# A nanobody against the UPF0250 protein MCA0107

The surface that the nanobody covered on MCA0107, a UPF0250 protein from Methylococcus, ran from one face of a helix, across the hydrophobic residues at the C terminus, to a strand and loop bearing positive charges. All structures here were modeled, and every effect on binding should be read as a prediction rather than a measurement.

Target sequence: MSLDALLEFPCEFPIKVFGPAEGDFAASVEAAVRLAAPELEELGVAVRASGGGRFVAVTVTFIASSQAQIEAIYQRIGTLPGVLMVL

Starting nanobody: QVQLVETGGGLVQAGGSLRLSCATSGFSVSSYPSGWYRQAPGKERELVASINRIGFPLYADSVKGRFTISRDNAKNTISLEMNSLKPDDTAVYYCNIFDIDKEEPDNWGQGTQVTVSS

In silico complex, binder last:
Amino acid sequence: MSLDALLEFPCEFPIKVFGPAEGDFAASVEAAVRLAAPELEELGVAVRASGGGRFVAVTVTFIASSQAQIEAIYQRIGTLPGVLMVL
Amino acid sequence: QVQLVETGGGLVQAGGSLRLSCATSGFSVSSYPSGWYRQAPGKERELVASINRIGFPLYADSVKGRFTISRDNAKNTISLEMNSLKPDDTAVYYCNIFDIDKEEPDNWGQGTQVTVSS
């Protein structure tokens, strides 16, 4: 599915990532976003326990400039060790 | 009752191909993010490929360019096409869905063994 057909850029875009509750996972997600999109000026990072309490949910929120930028961020996050699912 | 059954594994030579299939019942596969995971002996289960509700696929770096995940809503199946297989791909492969309300994977099935010989 093409995100360009669904979104008008620039737009605020959230990505939610579930993974292990260890303390470095959230930092790894933030680092992955920064590497995939070094042009981002602002990056919101929120961390909480998952609904079942066994994992953490990391939400990164940014101003997306293109579908290609979003896809690069998703794909970089997807390569992180311990990723359970990316929404 | 939600049920996921993996099939399609087997023994294959390096460089070969396999297609794994995940038959799902008790839910609509289009309603959940889903994925394929694998576990080699002595290692933790890792996400190999996933597809979210809008159909966007993601791949682990070790399989990118070689594996393709797909979802067939009419057949209620999730598939993993595996090409250019390497001995390091040897593992038990599991499919699962991500329960959005509980925010965790559903119950794991038995999986399907993939063995890649050199």

Residues are numbered sequentially along each chain, not by an antibody scheme. At the outset, the binder's F56 and L58 in CDR2 lay against the helix around target Y74. Its P33 in CDR1 and F98 in CDR3 met target M85, while its E103 and E104 formed salt bridges with target R48 and R54, respectively. Each variant was built on and compared with the baseline, the best design up to that point.

1. F98M+P105W, both in CDR3, was predicted to weaken binding. The binder's F98 had covered target F18, L84 and M85, with its P105 also resting on L84. The variant could not be placed reliably, so its contacts were unknown. Losing a flat ring or adding a bulky one may have spoiled the fit. The starting design remained the baseline.

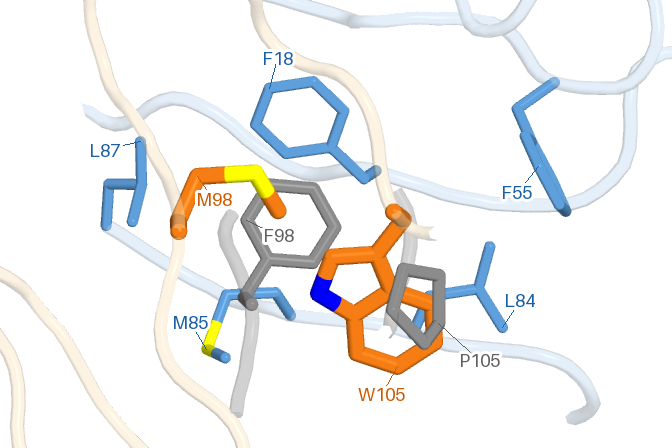
F98M+P105W is shown near target F18, L84 and M85, with old side chains gray, new ones orange and target residues blue. Only one of the repeated predictions is pictured each time, with dashes for its possible hydrogen bonds; the discussion ignores those that don't recur across predictions.

2. With N52T in CDR2, predicted affinity rose. The asparagine had only grazed target Y74 and V86, whereas threonine settled against Y74, and the binder's I54 reached that ring too. Threonine's methyl group probably suited the aromatic surface better than a polar amide did. N52T was carried forward.

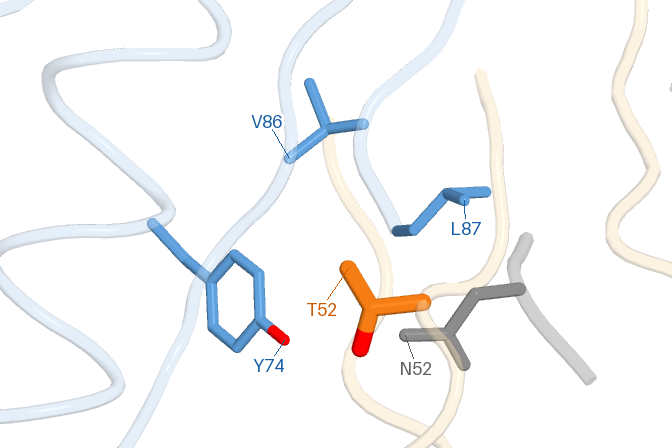
N52T is shown with target Y74, V86 and L87.

3. P33R+S50A came out behind in the prediction and was dropped. In CDR1, arginine kept proline's contact with target L87 but not M85; in CDR2, alanine gave up serine's contact with that same methionine. The binder moved, and although its N96 picked up target M85, its F98 left target L84. A poorer fit over this hydrophobic stretch was plausible, but neither substitution could be singled out.

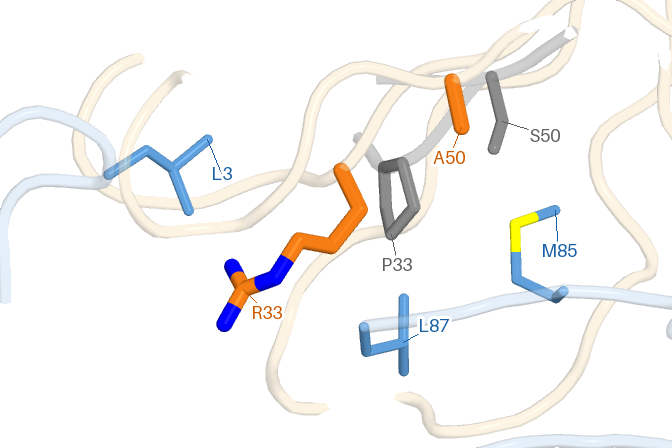
P33R+S50A appears with target L3, M85 and L87.

4. T52E+E103D brought a large predicted loss. The binder's E52 still lay on target Y74 and added V86. Its shorter D103 left target F18 but bridged to both K16 and R48, in an altered pose that separated binder P33 from target M85 and binder F98 from target L84. The extra ion pair may not have repaid the disturbed packing or the cost of a charge beside nonpolar residues. The baseline stood.

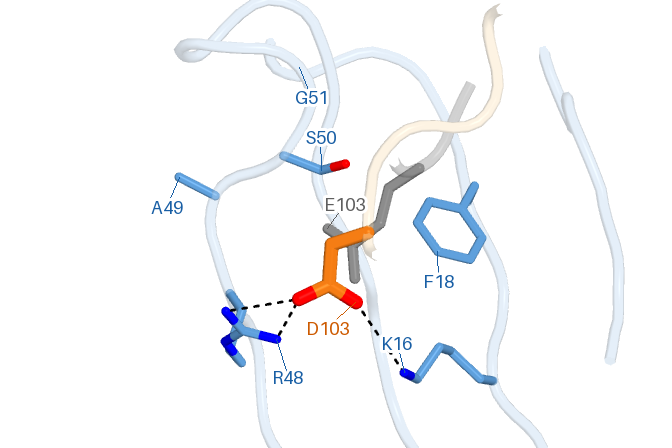
E103D is drawn among target K16, F18, R48 and S50.

5. I54L+P57T, both in CDR2, was predicted to strengthen binding greatly. Leucine retained only target F13 from isoleucine's contacts with L3, F13 and Y74. Threonine made a backbone hydrogen bond to target Q75, where proline had lacked a lasting partner. Binder T52 also reached target L87, and binder F56 exchanged target Q75 for I70. The loop seemed to seat better against the helix, and both substitutions entered the baseline.

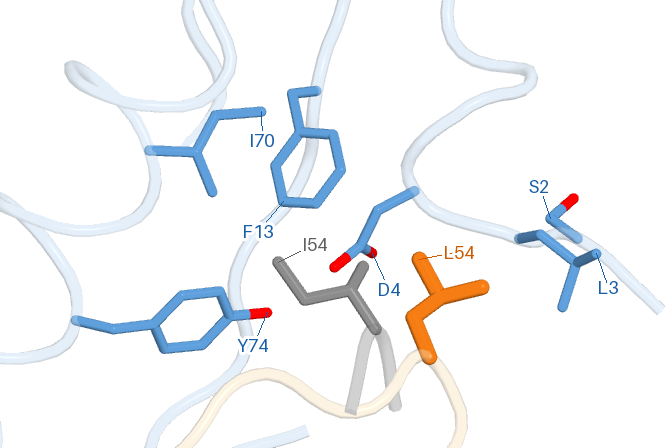
I54L is shown with target L3, F13, I70 and Y74.

6. S28L+P105L left predicted affinity essentially unchanged. Position 28 in CDR1 engaged the target with neither side chain, and leucine at 105 took over proline's contact with target L84. Binder E103 traded one hydrogen bond for another, while binder E104 lost its salt bridge. An aliphatic replacement at 105 appeared tolerable, but the pair was not retained.

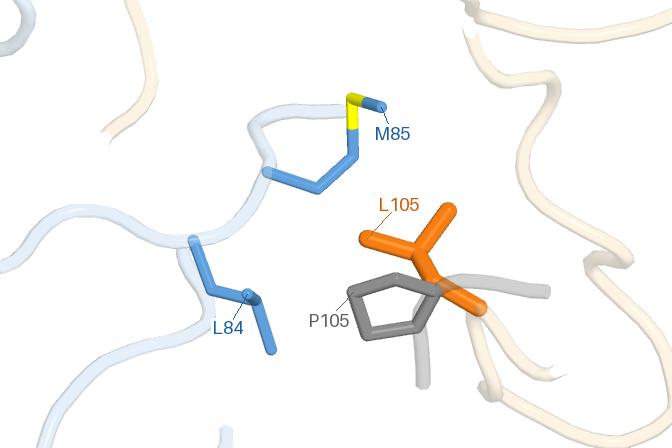
P105L is drawn beside target L84 and M85.

7. Predicted affinity fell with T57P+E104R, and the baseline was kept. The restored proline maintained the backbone hydrogen bond to target Q75, so that bond did not require threonine. In CDR3, arginine abolished the salt bridge to target R54 and merely brushed target L84. Reversing the charge near a basic residue was a likely cost, though it was not tested alone.

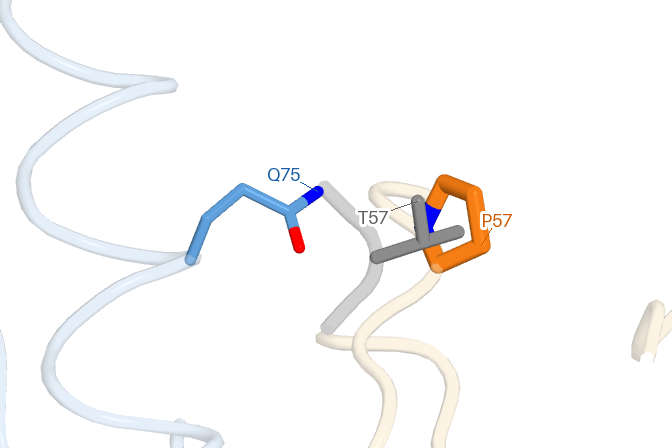
T57P is shown with target Q75.

8. P33R+L58T was predicted to diminish binding sharply and was discarded. Binder P33 had rested on target M85 and L87, and binder L58 on target Y74, G78 and V86. No dependable arrangement emerged for the variant. Making two hydrophobic contact points more polar at once probably removed much of the interface's support.

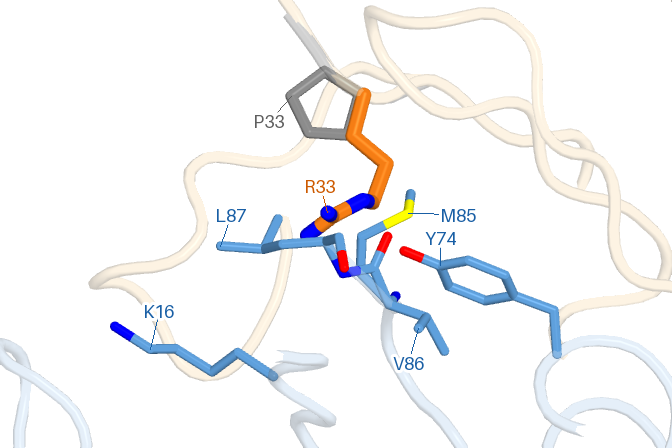
P33R is overlaid on the earlier design's pose, with target Y74, M85, V86 and L87.

9. F98D alone produced a large predicted loss. The phenylalanine had spanned target F18, L84, M85 and L87, whereas aspartate scarcely reached L87. The binder changed position, and its framework lost both the hydrogen bond from Y37 to the backbone of target L84 and the contact of L47 with target V83. A small, strongly hydrated carboxylate was evidently a poor match for this nonpolar patch, and F98 stayed.

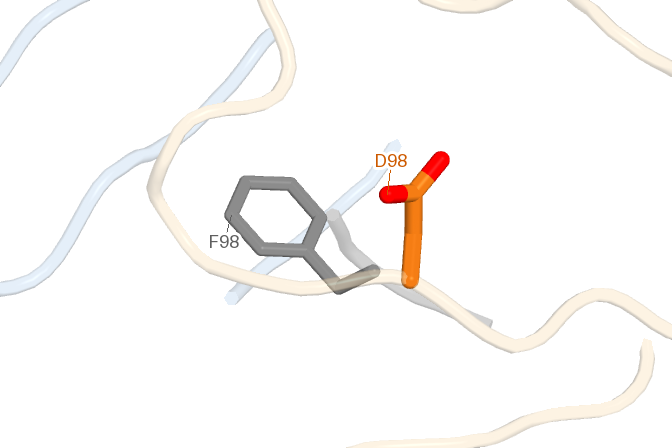
F98D is shown with the old binder laid onto the new pose and no target residue near enough to draw.

10. L58D+P105L came out far behind in the prediction and was set aside. Aspartate abandoned leucine's contacts with target Y74 and V86, instead meeting Q75 and hydrogen bonding to the backbone of G78. Binder L105 still touched target L84. Because P105L had been tolerated in variant 6, the loss of hydrophobic packing at binder position 58 was the likelier cause.

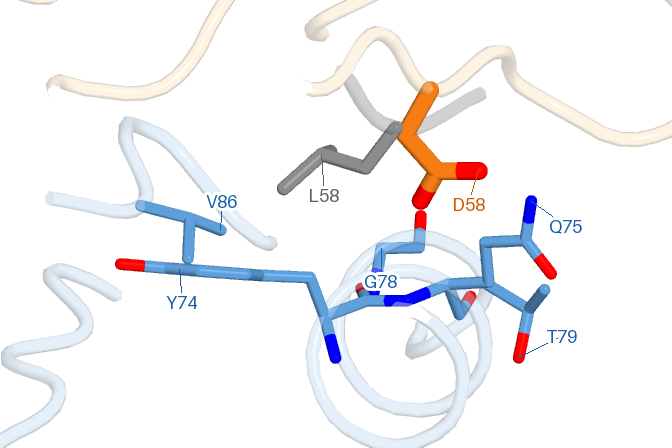
L58D appears among target Y74, Q75, G78 and V86.

11. For F56L+F98M, predicted affinity fell steeply. Binder F56 had been surrounded by target L7, F13, Q67, I70, E71 and Y74, of which leucine reached only E71 and Y74. Methionine at 98 held target M85 and L87 but released F18 and L84, and the binder moved. Hydrophobicity alone apparently could not replace the broad rings, although the share of each was unresolved. The baseline kept both.

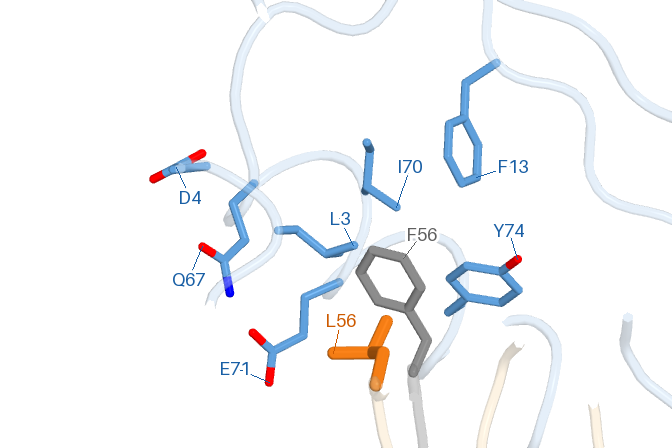
F56L is shown with target F13, Q67, I70, E71 and Y74.

12. L54P+E103D was predicted to weaken binding greatly and was not adopted. Binder P54 touched target F13 and Y74. Binder D103 again bridged to target K16 and R48, losing glutamate's contacts with F18 and the G51 backbone. As the nanobody repositioned, its P33 and S50 left target M85. The resemblance to variant 4 suggested that the shorter acid drew the binder out of place, though proline could also have strained CDR2.

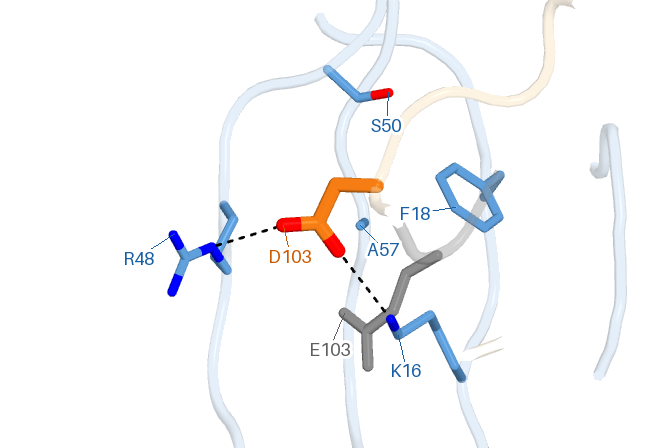
E103D is drawn with target K16, F18, R48 and S50, with the old binder superposed on the new pose.

13. S50T+T57L, both in CDR2, gave a large predicted loss, leaving the baseline unchanged. Binder T50 met target M85 just as serine had, while binder L57 lost the backbone hydrogen bond to target Q75 and made only glancing contact there. These modest differences did not explain the size of the effect.

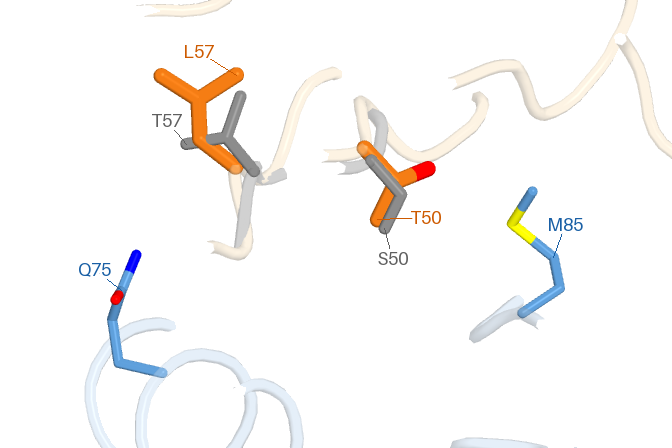
S50T+T57L appears with target Q75 and M85.

14. S34G+F98Y was predicted to diminish binding and was dropped. Position 34 in CDR1 only skimmed target M85, before and after. Tyrosine preserved the ring's contacts with target F18, M85 and L87 but not L84, and binder P33 and S50 lost their hold on M85. Either the added hydroxyl or the flexibility of glycine could have unsettled the packing.

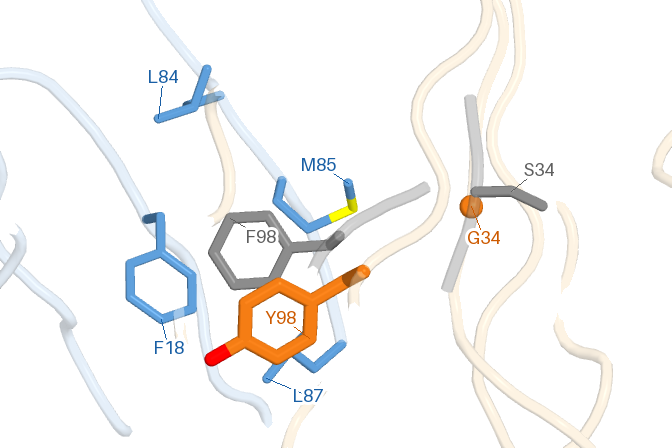
S34G+F98Y is shown with target F18, L84, M85 and L87.

15. S30R+I100E was predicted to boost binding and became the baseline. Neither original residue had a persistent target contact; R30 in CDR1 still had none, and E100 in CDR3 only brushed target L87. Elsewhere, binder E103 gained a backbone hydrogen bond to target S50 but left F18, and target M85 met binder P105 in place of binder P33 and S50. These exchanges offered no clear explanation for the predicted gain.

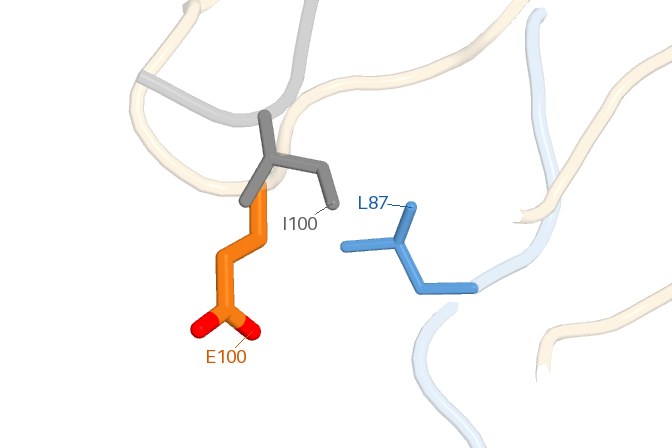
I100E is drawn with target L87.

16. P33I+L54F came out far behind in the prediction. Isoleucine kept proline's contact with target L87. Phenylalanine touched target L7 as well as F13, but lost leucine's backbone-to-backbone hydrogen bond with target D4. Binder R71 also lost its salt bridge to D4, and binder F56 its contact with target M1. The larger ring may have displaced the target's N terminus, though P33I could have contributed. Neither substitution was kept.

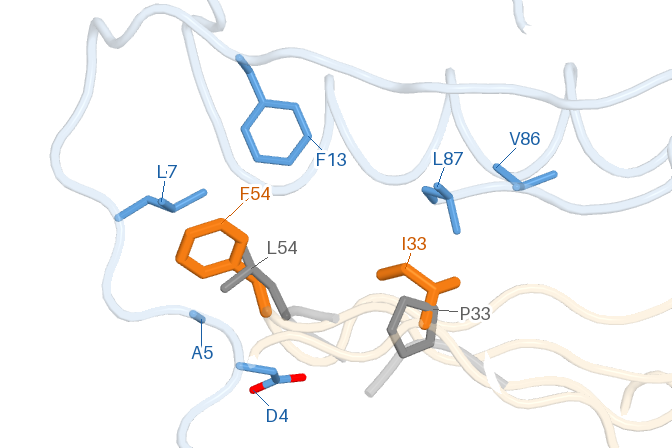
P33I+L54F is shown with target D4, L7, F13 and L87.

The best design was variant 15, which carried S30R+N52T+I54L+P57T+I100E. Its predicted affinity was far above that of the starting nanobody, and its interface was modeled with confidence.

Final nanobody: QVQLVETGGGLVQAGGSLRLSCATSGFSVRSYPSGWYRQAPGKERELVASITRLGFTLYADSVKGRFTISRDNAKNTISLEMNSLKPDDTAVYYCNIFDEDKEEPDNWGQGTQVTVSS

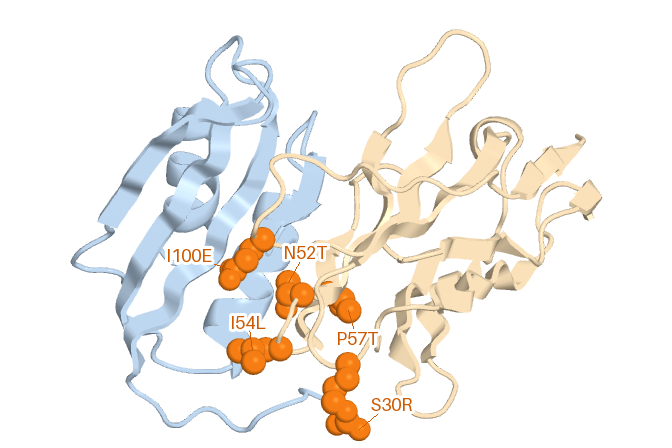
The final complex is shown with the target pale blue, the binder pale orange and the side chains that differ from the start as orange spheres.

The predictions favored a binder with a hydrophobic center: phenylalanine at 56 between the target's helix and N-terminal segment, leucine at 58 against target Y74 and V86, and phenylalanine at 98 over target M85 and L87. In CDR2 they also favored threonine at 52 beside target Y74, and leucine at 54 together with threonine at 57. At the basic edge, they favored keeping glutamate at binder positions 103 and 104, which in the final design engaged the backbone of target S50 to G52 and the charge of target R54, respectively. Binder R30 and E100 were favored as a pair, for reasons that remained unclear.

The predictions argued most directly against acidic residues at binder position 98 and, probably, 58. On the less certain evidence of paired substitutions, they also disfavored replacing either central phenylalanine with a nonaromatic residue, changing P33, shortening E103 or reversing the charge of E104. New hydrogen bonds and salt bridges did not rescue predicted binding in the variants that moved the nanobody from its seat on the hydrophobic surface.